Biochemist: The target is a nucleic acid-binding protein from Pseudomonadota: MTKPVIVADAGPLIALAKCGQLALLPQVFGHIHLPQAVLREAAGDSALPGALAVSSFVQEFAQVHPNRDDELFRDARMVLDEGEAQALSLARTLQCAVLLDDRRGRLVATELGISLFGVLGTLLQAKRIGIIDAVKPVLDALLLHDYRLSGKLVAAVLHEAGE

The starting design is a 76-residue minibinder: MTDEEIFADWALKFIIFGAVQEIADKGNDELAEKVYEYGREAKKEVQKLFRELGMTIAQANKKLLEMIEEFIESQQ

Where do they meet?

Structural biologist: The binder's first helix runs from the target's N-terminus, across a loop and helix around Phe117 and Gly121, to the target's Arg103, Arg106 and Leu153. The binder's second helix lies near the target's C-terminal helix, and its third near the target's Thr110. All the structures and changes in binding here are predictions, not measurements.

Biochemist: What does swapping the binder's Gly18 to Met do?

Structural biologist: The modelled interface improves, and this mutant becomes the template. Glycine only grazes the target's Arg106, whereas methionine rests against it. The added side chain probably fills empty space beside the arginine.

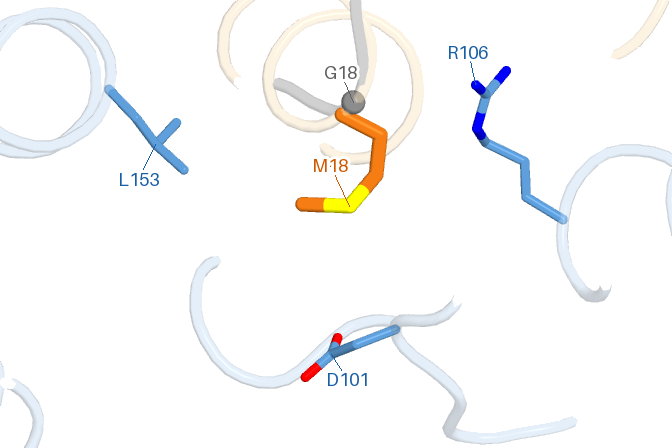
Gly18 to Met near the target's Asp101, Arg106 and Leu153, with the old side chain gray, the new one orange and target residues blue. Throughout, dashed lines are the polar contacts of just the one model drawn; the discussion ignores those that don't recur across predictions.

Biochemist: And Ile6 to Gln with Glu22 to Asn?

Structural biologist: The interface deteriorates sharply, with no reliable binding mode predicted, so neither swap is kept. In the template, Ile6 touches the target's Met1 and Arg128, and Glu22 forms salt bridges with its Arg103 and Arg106. Losing either the nonpolar contact or the charge could be responsible.

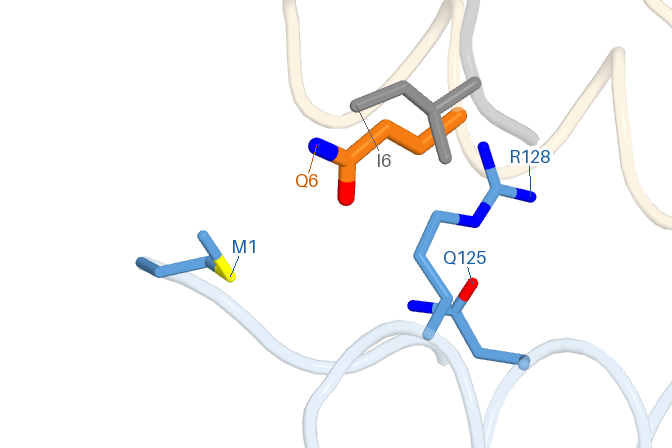
Ile6 to Gln, with the target's Met1, Gln125 and Arg128.

Biochemist: What about Trp10 to Val alone?

Structural biologist: That makes the modelled interface deteriorate, so tryptophan stays. It lies among the target's Pro4, Val28, Phe29, Phe117, Gly121, Thr122 and Gln125, and hydrogen-bonds to the Gly121 backbone. Valine reaches only Phe117, Gly121 and Gln125 and cannot make that bond. The binder's Phe7 picks up contacts with the target's Val28 and Phe117, but apparently cannot make up for the large ring.

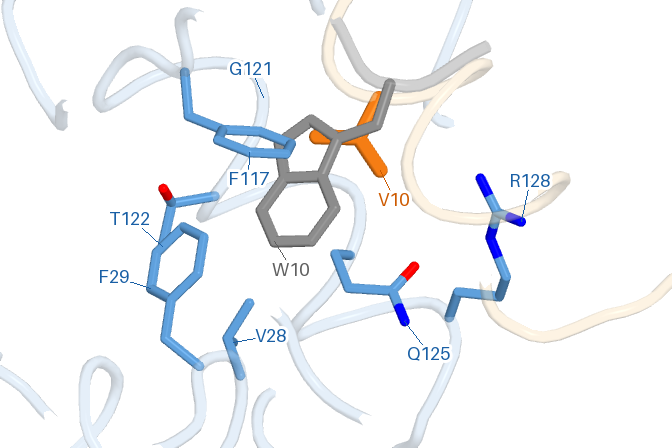
Trp10 to Val, with target residues including Val28, Phe29, Phe117 and Gly121.

Biochemist: How does Phe17 to Asn with Ala32 to Ser fare?

Structural biologist: It brings a large deterioration and is set aside. The prediction cannot place this mutant with any confidence. Phe17 normally sits among the target's Leu120, Leu124, Leu153, Ala156, Val157 and Glu160, while Ala32 touches its Lys152. A small polar amide seems ill suited to that mostly hydrophobic patch, though the serine may contribute too.

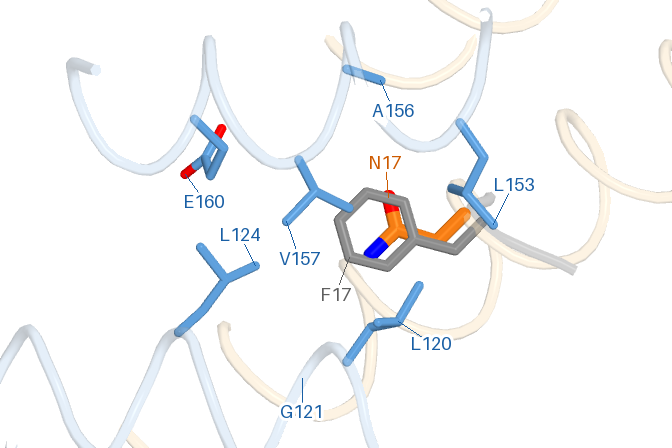
Phe17 to Asn, with target residues including Leu120, Leu124, Leu153 and Val157.

Biochemist: Take Lys13 to Leu with Phe14 to Asp.

Structural biologist: The modelled interface improves greatly, and both swaps enter the template. Leucine trades the lysine's salt bridge with the target's Glu160 for simple packing against it. Aspartate gives up the phenylalanine's contacts with the target's Asp101, Arg106 and Leu116, stays against Phe117 and Gly118, and hydrogen-bonds to the backbone of Gly118 and Gly121. The binder's Ile15 now reaches the target's Leu116.

Biochemist: Why would an acid suit a place that held an aromatic ring?

Structural biologist: The target's loop turns into a helix there, and the start of a helix exposes backbone NH groups that a carboxylate can satisfy. That is a plausible reason, but the swaps come together, so neither gets sole credit.

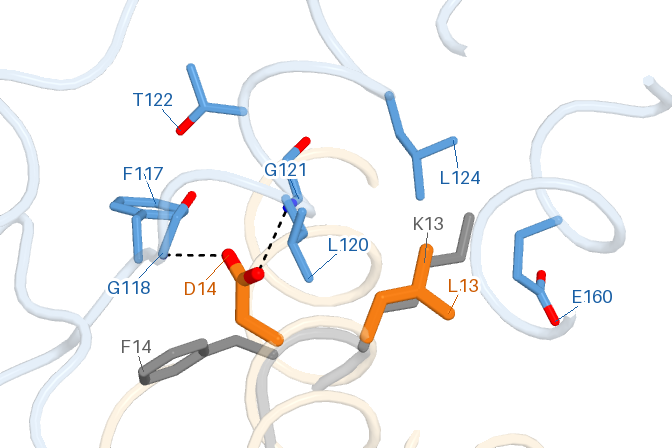
Phe14 to Asp and Lys13 to Leu, with target residues including Phe117, Gly118, Gly121 and Glu160.

Biochemist: What happens with Ala11 to Tyr and Phe17 to Gly?

Structural biologist: The interface deteriorates severely, leaving no trustworthy model of the complex, and the template stands. Ala11 lies against the target's Phe117, where tyrosine may be too bulky. Glycine removes the ring that fills the patch around the target's Leu120 and Leu153, and can also destabilize a helix. Either swap could do the damage.

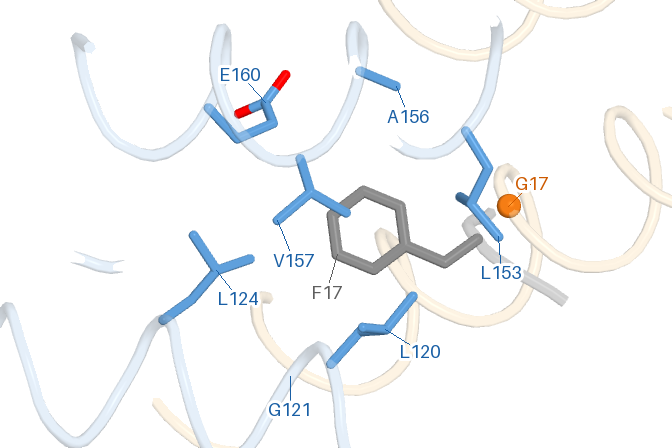
Phe17 to Gly, with target residues including Leu120, Leu124, Leu153 and Val157.

Biochemist: And Asp25 to Ser with Glu69 to Tyr?

Structural biologist: The modelled interface holds about level, so the pair is not adopted. Serine loses the salt bridge to the target's Arg148, while tyrosine settles against its Leu107, which glutamate hardly reaches. The loss and gain may cancel, or both may be minor.

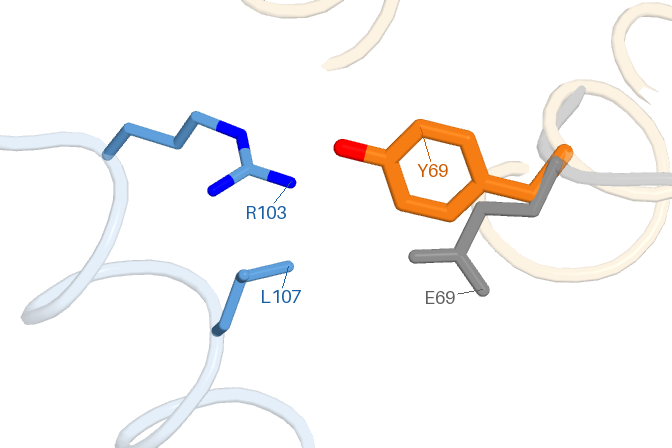
Glu69 to Tyr, with the target's Arg103 and Leu107.

Biochemist: How about Phe7 to Gln with Ala24 to Ser?

Structural biologist: There is no appreciable change, and the template is retained. Phe7 leans on the target's Lys3 and Pro4; glutamine keeps Pro4 and hydrogen-bonds to the Thr2 backbone. Serine turns a glancing contact with the target's Ser150 into a hydrogen bond. An aromatic ring seems dispensable at position 7.

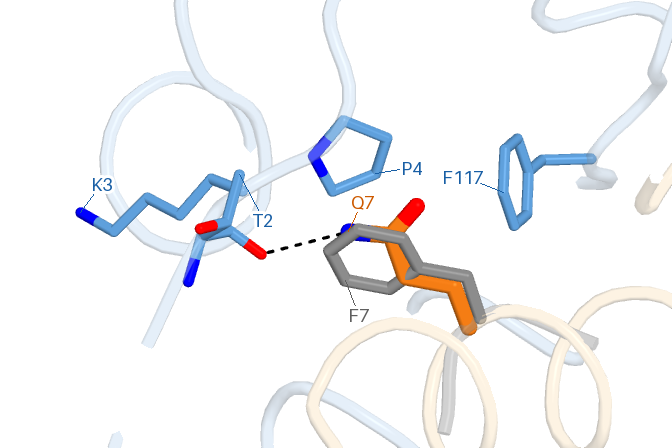
Phe7 to Gln, with the target's Thr2, Lys3, Pro4 and Phe117.

Biochemist: What comes of Ile6 to Gly with Met18 to Gln?

Structural biologist: The modelled interface deteriorates, and both are dropped. Glycine all but loses the isoleucine's contact with the target's Arg128. Met18 in this template touches the target's Asp101, Arg106 and Leu116, but glutamine keeps only Arg106. The binder's Asp14 and Ile15 also lose contact with the target's Phe117 and Leu116, respectively. Thinner packing is a likely cause, though I cannot apportion it between the swaps.

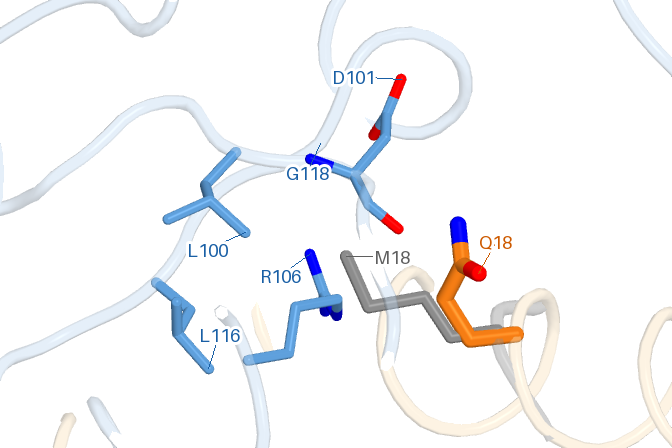
Met18 to Gln, with target residues including Asp101, Arg106 and Leu116.

Biochemist: And Ala24 to Ser by itself?

Structural biologist: It leaves the interface much the same, so alanine stays. The hydrogen bond to the target's Ser150 forms again, but may be worth little more than the bonds to water it replaces. This suggests serine was not hiding a penalty from glutamine at position 7.

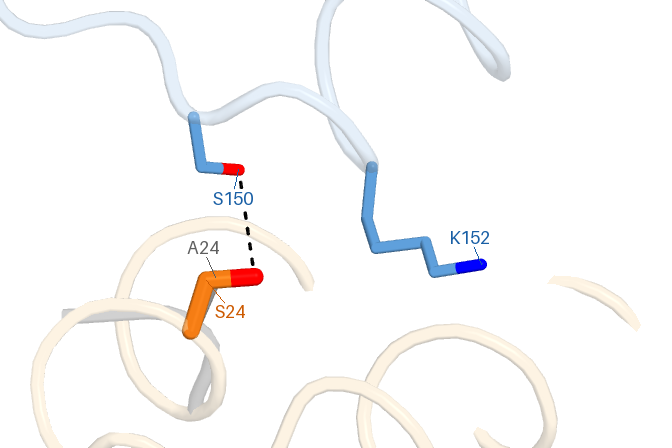
Ala24 to Ser, with the target's Ser150 and Lys152.

Biochemist: What do Asp14 to Ser and Tyr36 to Asn give?

Structural biologist: A steep deterioration of the modelled interface, so neither goes forward. Serine keeps the backbone hydrogen bond to the target's Gly118 but loses the one to Gly121. Tyr36 lies along the target's Ala156, His159 and Glu160, hydrogen-bonding to the latter two, while asparagine merely brushes Ala156. Both replacements look too short for the original contacts, and either loss could dominate.

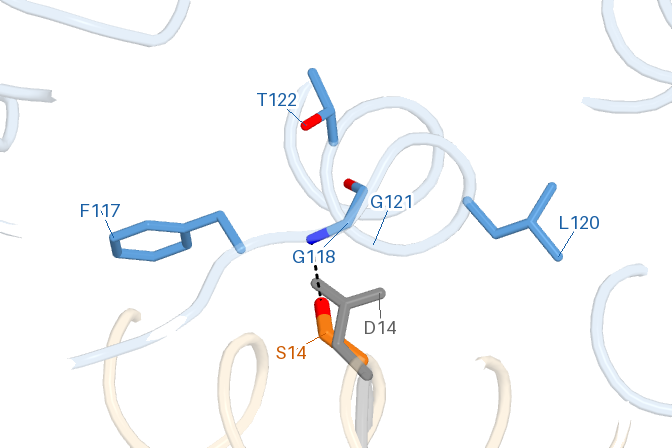
Asp14 to Ser, with target residues including Phe117, Gly118 and Gly121.

Biochemist: Consider Phe7 to Tyr with Ala24 to Ile.

Structural biologist: The interface deteriorates in the model, and the template is unchanged. The local contacts do not explain it: tyrosine adds hydrogen bonds to the backbone of the target's Thr2 and Lys3, and isoleucine fits against its Ser150. Elsewhere, though, the binder's Asp3 loses a hydrogen bond to the target's Thr2, Glu33 its salt bridge to the target's Lys152, and Tyr36 its packing with the target's His159. The extra bulk may shift the binder.

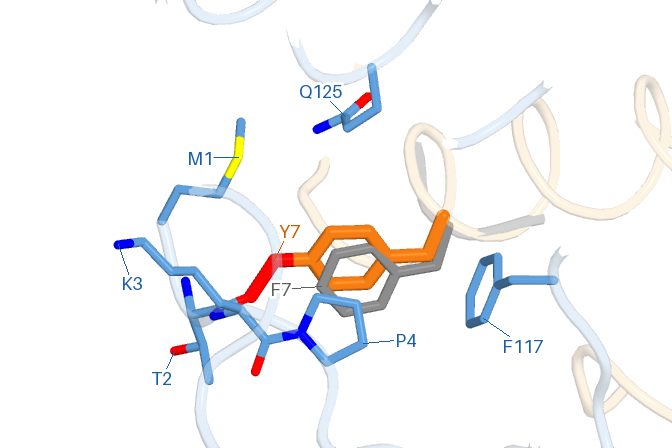
Phe7 to Tyr, with target residues including Met1, Thr2, Lys3 and Pro4.

Biochemist: What about Asp14 to Gln with Glu22 to Gln?

Structural biologist: Here the interface deteriorates drastically, with no dependable predicted arrangement, and the mutant is discarded. The swaps neutralize the carboxylate that binds the target's Gly118 and Gly121 backbone and the one that pairs with its Arg103 and Arg106. Charge probably matters at one or both sites.

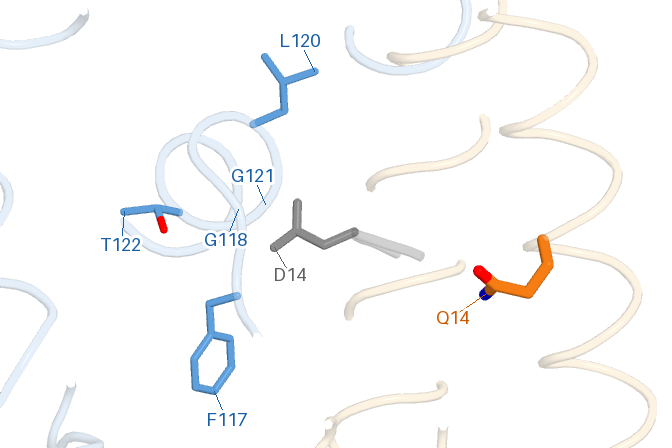
Asp14 to Gln, laid onto the template's pose, with target residues including Phe117, Gly118 and Gly121.

Biochemist: And Met18 to Asp with Asp25 to Glu?

Structural biologist: The modelled interface neither improves nor deteriorates noticeably, so the template stays. Aspartate gives up the methionine's contacts with the target's Asp101 and Leu116 but forms salt bridges with its Arg103 and Arg106. Glutamate preserves the bridge to the target's Arg148. At position 18, charge pairing may substitute for packing.

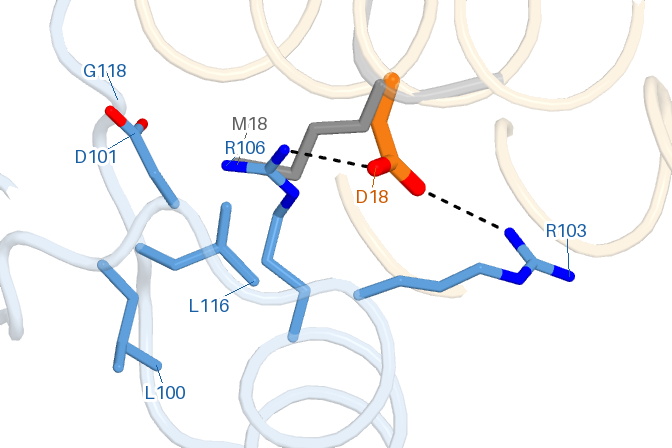
Met18 to Asp, with target residues including Asp101, Arg103, Arg106 and Leu116.

Biochemist: What does Glu22 to Asp do alone?

Structural biologist: The predicted interface is essentially unchanged, and glutamate remains. The shorter acid still pairs with the target's Arg103 but no longer with Arg106, so that extra bridge appears dispensable.

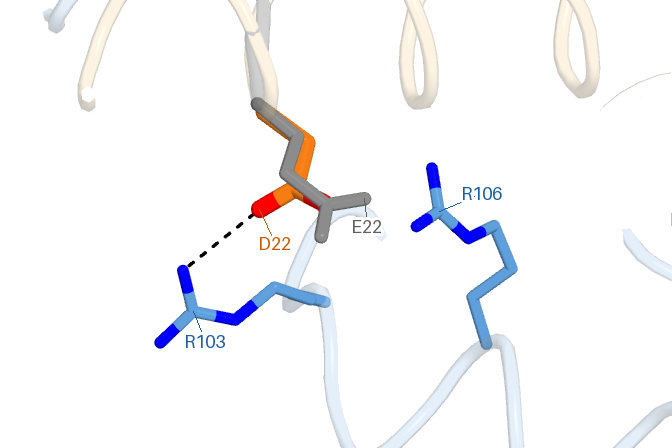
Glu22 to Asp, with the target's Arg103 and Arg106.

Biochemist: And Leu65 to Gln, on the binder's third helix?

Structural biologist: It makes little difference to the modelled interface and is not carried forward. Leucine touches the target's Thr110; glutamine keeps that contact, reaches Leu107, and hydrogen-bonds to Arg106 and Thr110. The cost of taking an amide out of water may offset those gains.

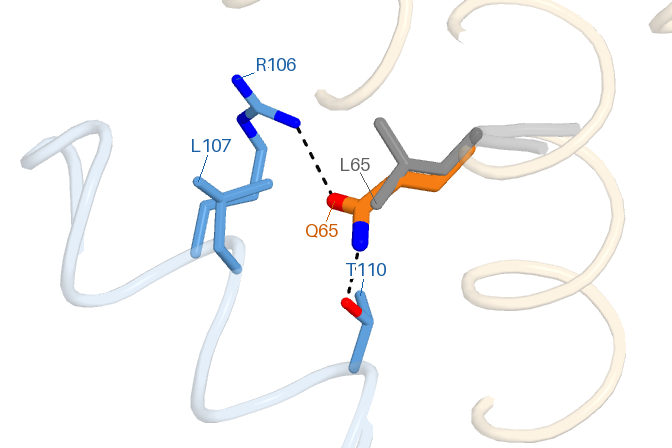
Leu65 to Gln, with the target's Arg106, Leu107 and Thr110.

Biochemist: How does Asp14 to Glu compare?

Structural biologist: The modelled interface comes out about equal, so aspartate stays. Glutamate retains the hydrogen bonds to the target's Gly118 and Gly121 backbone and adds a salt bridge to its Arg106, while the binder's Ile15 loses contact with the target's Leu116. Either acid seems able to serve this site.

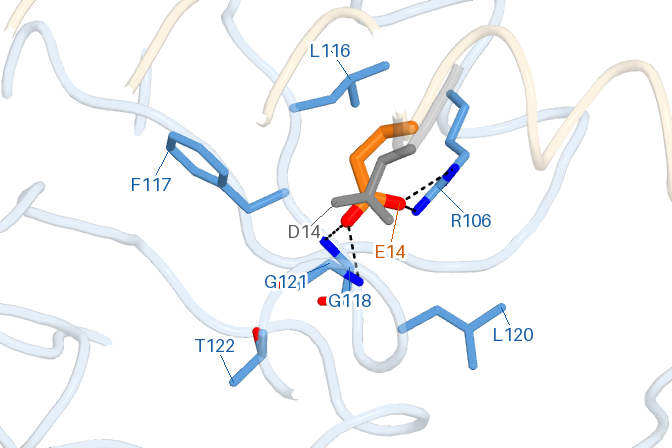
Asp14 to Glu, with target residues including Arg106, Phe117, Gly118 and Gly121.

Biochemist: Which design is best overall?

Structural biologist: The template carrying Gly18 to Met, Lys13 to Leu and Phe14 to Asp. Its interface is confidently modelled and greatly improved over the start. Its sequence is: MTDEEIFADWALLDIIFMAVQEIADKGNDELAEKVYEYGREAKKEVQKLFRELGMTIAQANKKLLEMIEEFIESQQ

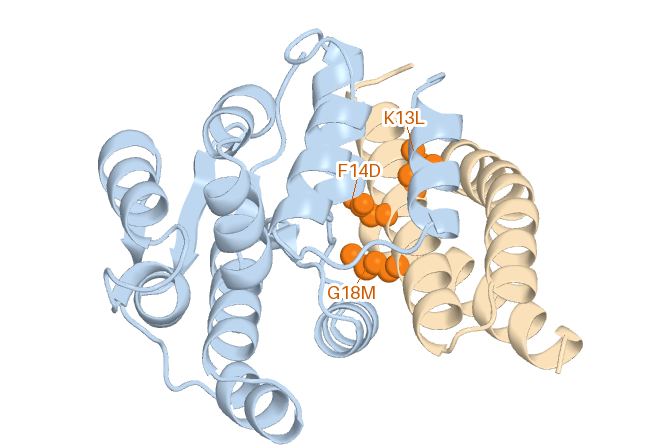
The whole final complex, with the target pale blue, the binder pale orange and the side chains that differ from the start as orange spheres.

Biochemist: So what does this target want from a binder?

Structural biologist: The predictions favor a first helix with large aromatic groups on either side of an acid. Trp10 fills the pocket by the target's Val28, Phe29 and Phe117, and Phe17 covers the patch around its Leu120 and Leu153. Between them, Asp or Glu at 14 binds the target's Gly118 and Gly121 backbone, with Leu13 alongside. Near the target's arginines, they favor Met over Gly at 18, where Asp also seems tolerated, and an acid at 22. Tyr36 supplies reach and hydrogen bonds to the target's C-terminal helix. The cases for Leu13, Phe17, Tyr36 and the charges at 14 and 22 rest on paired swaps, so they are less certain than those for Trp10 and Met18.

The predictions argue against shrinking those aromatic side chains, neutralizing the acids at 14 and 22, or enlarging positions 7 and 24 together. Extra hydrogen bonds from positions 7, 24 or 65 bring no evident gain in predicted binding.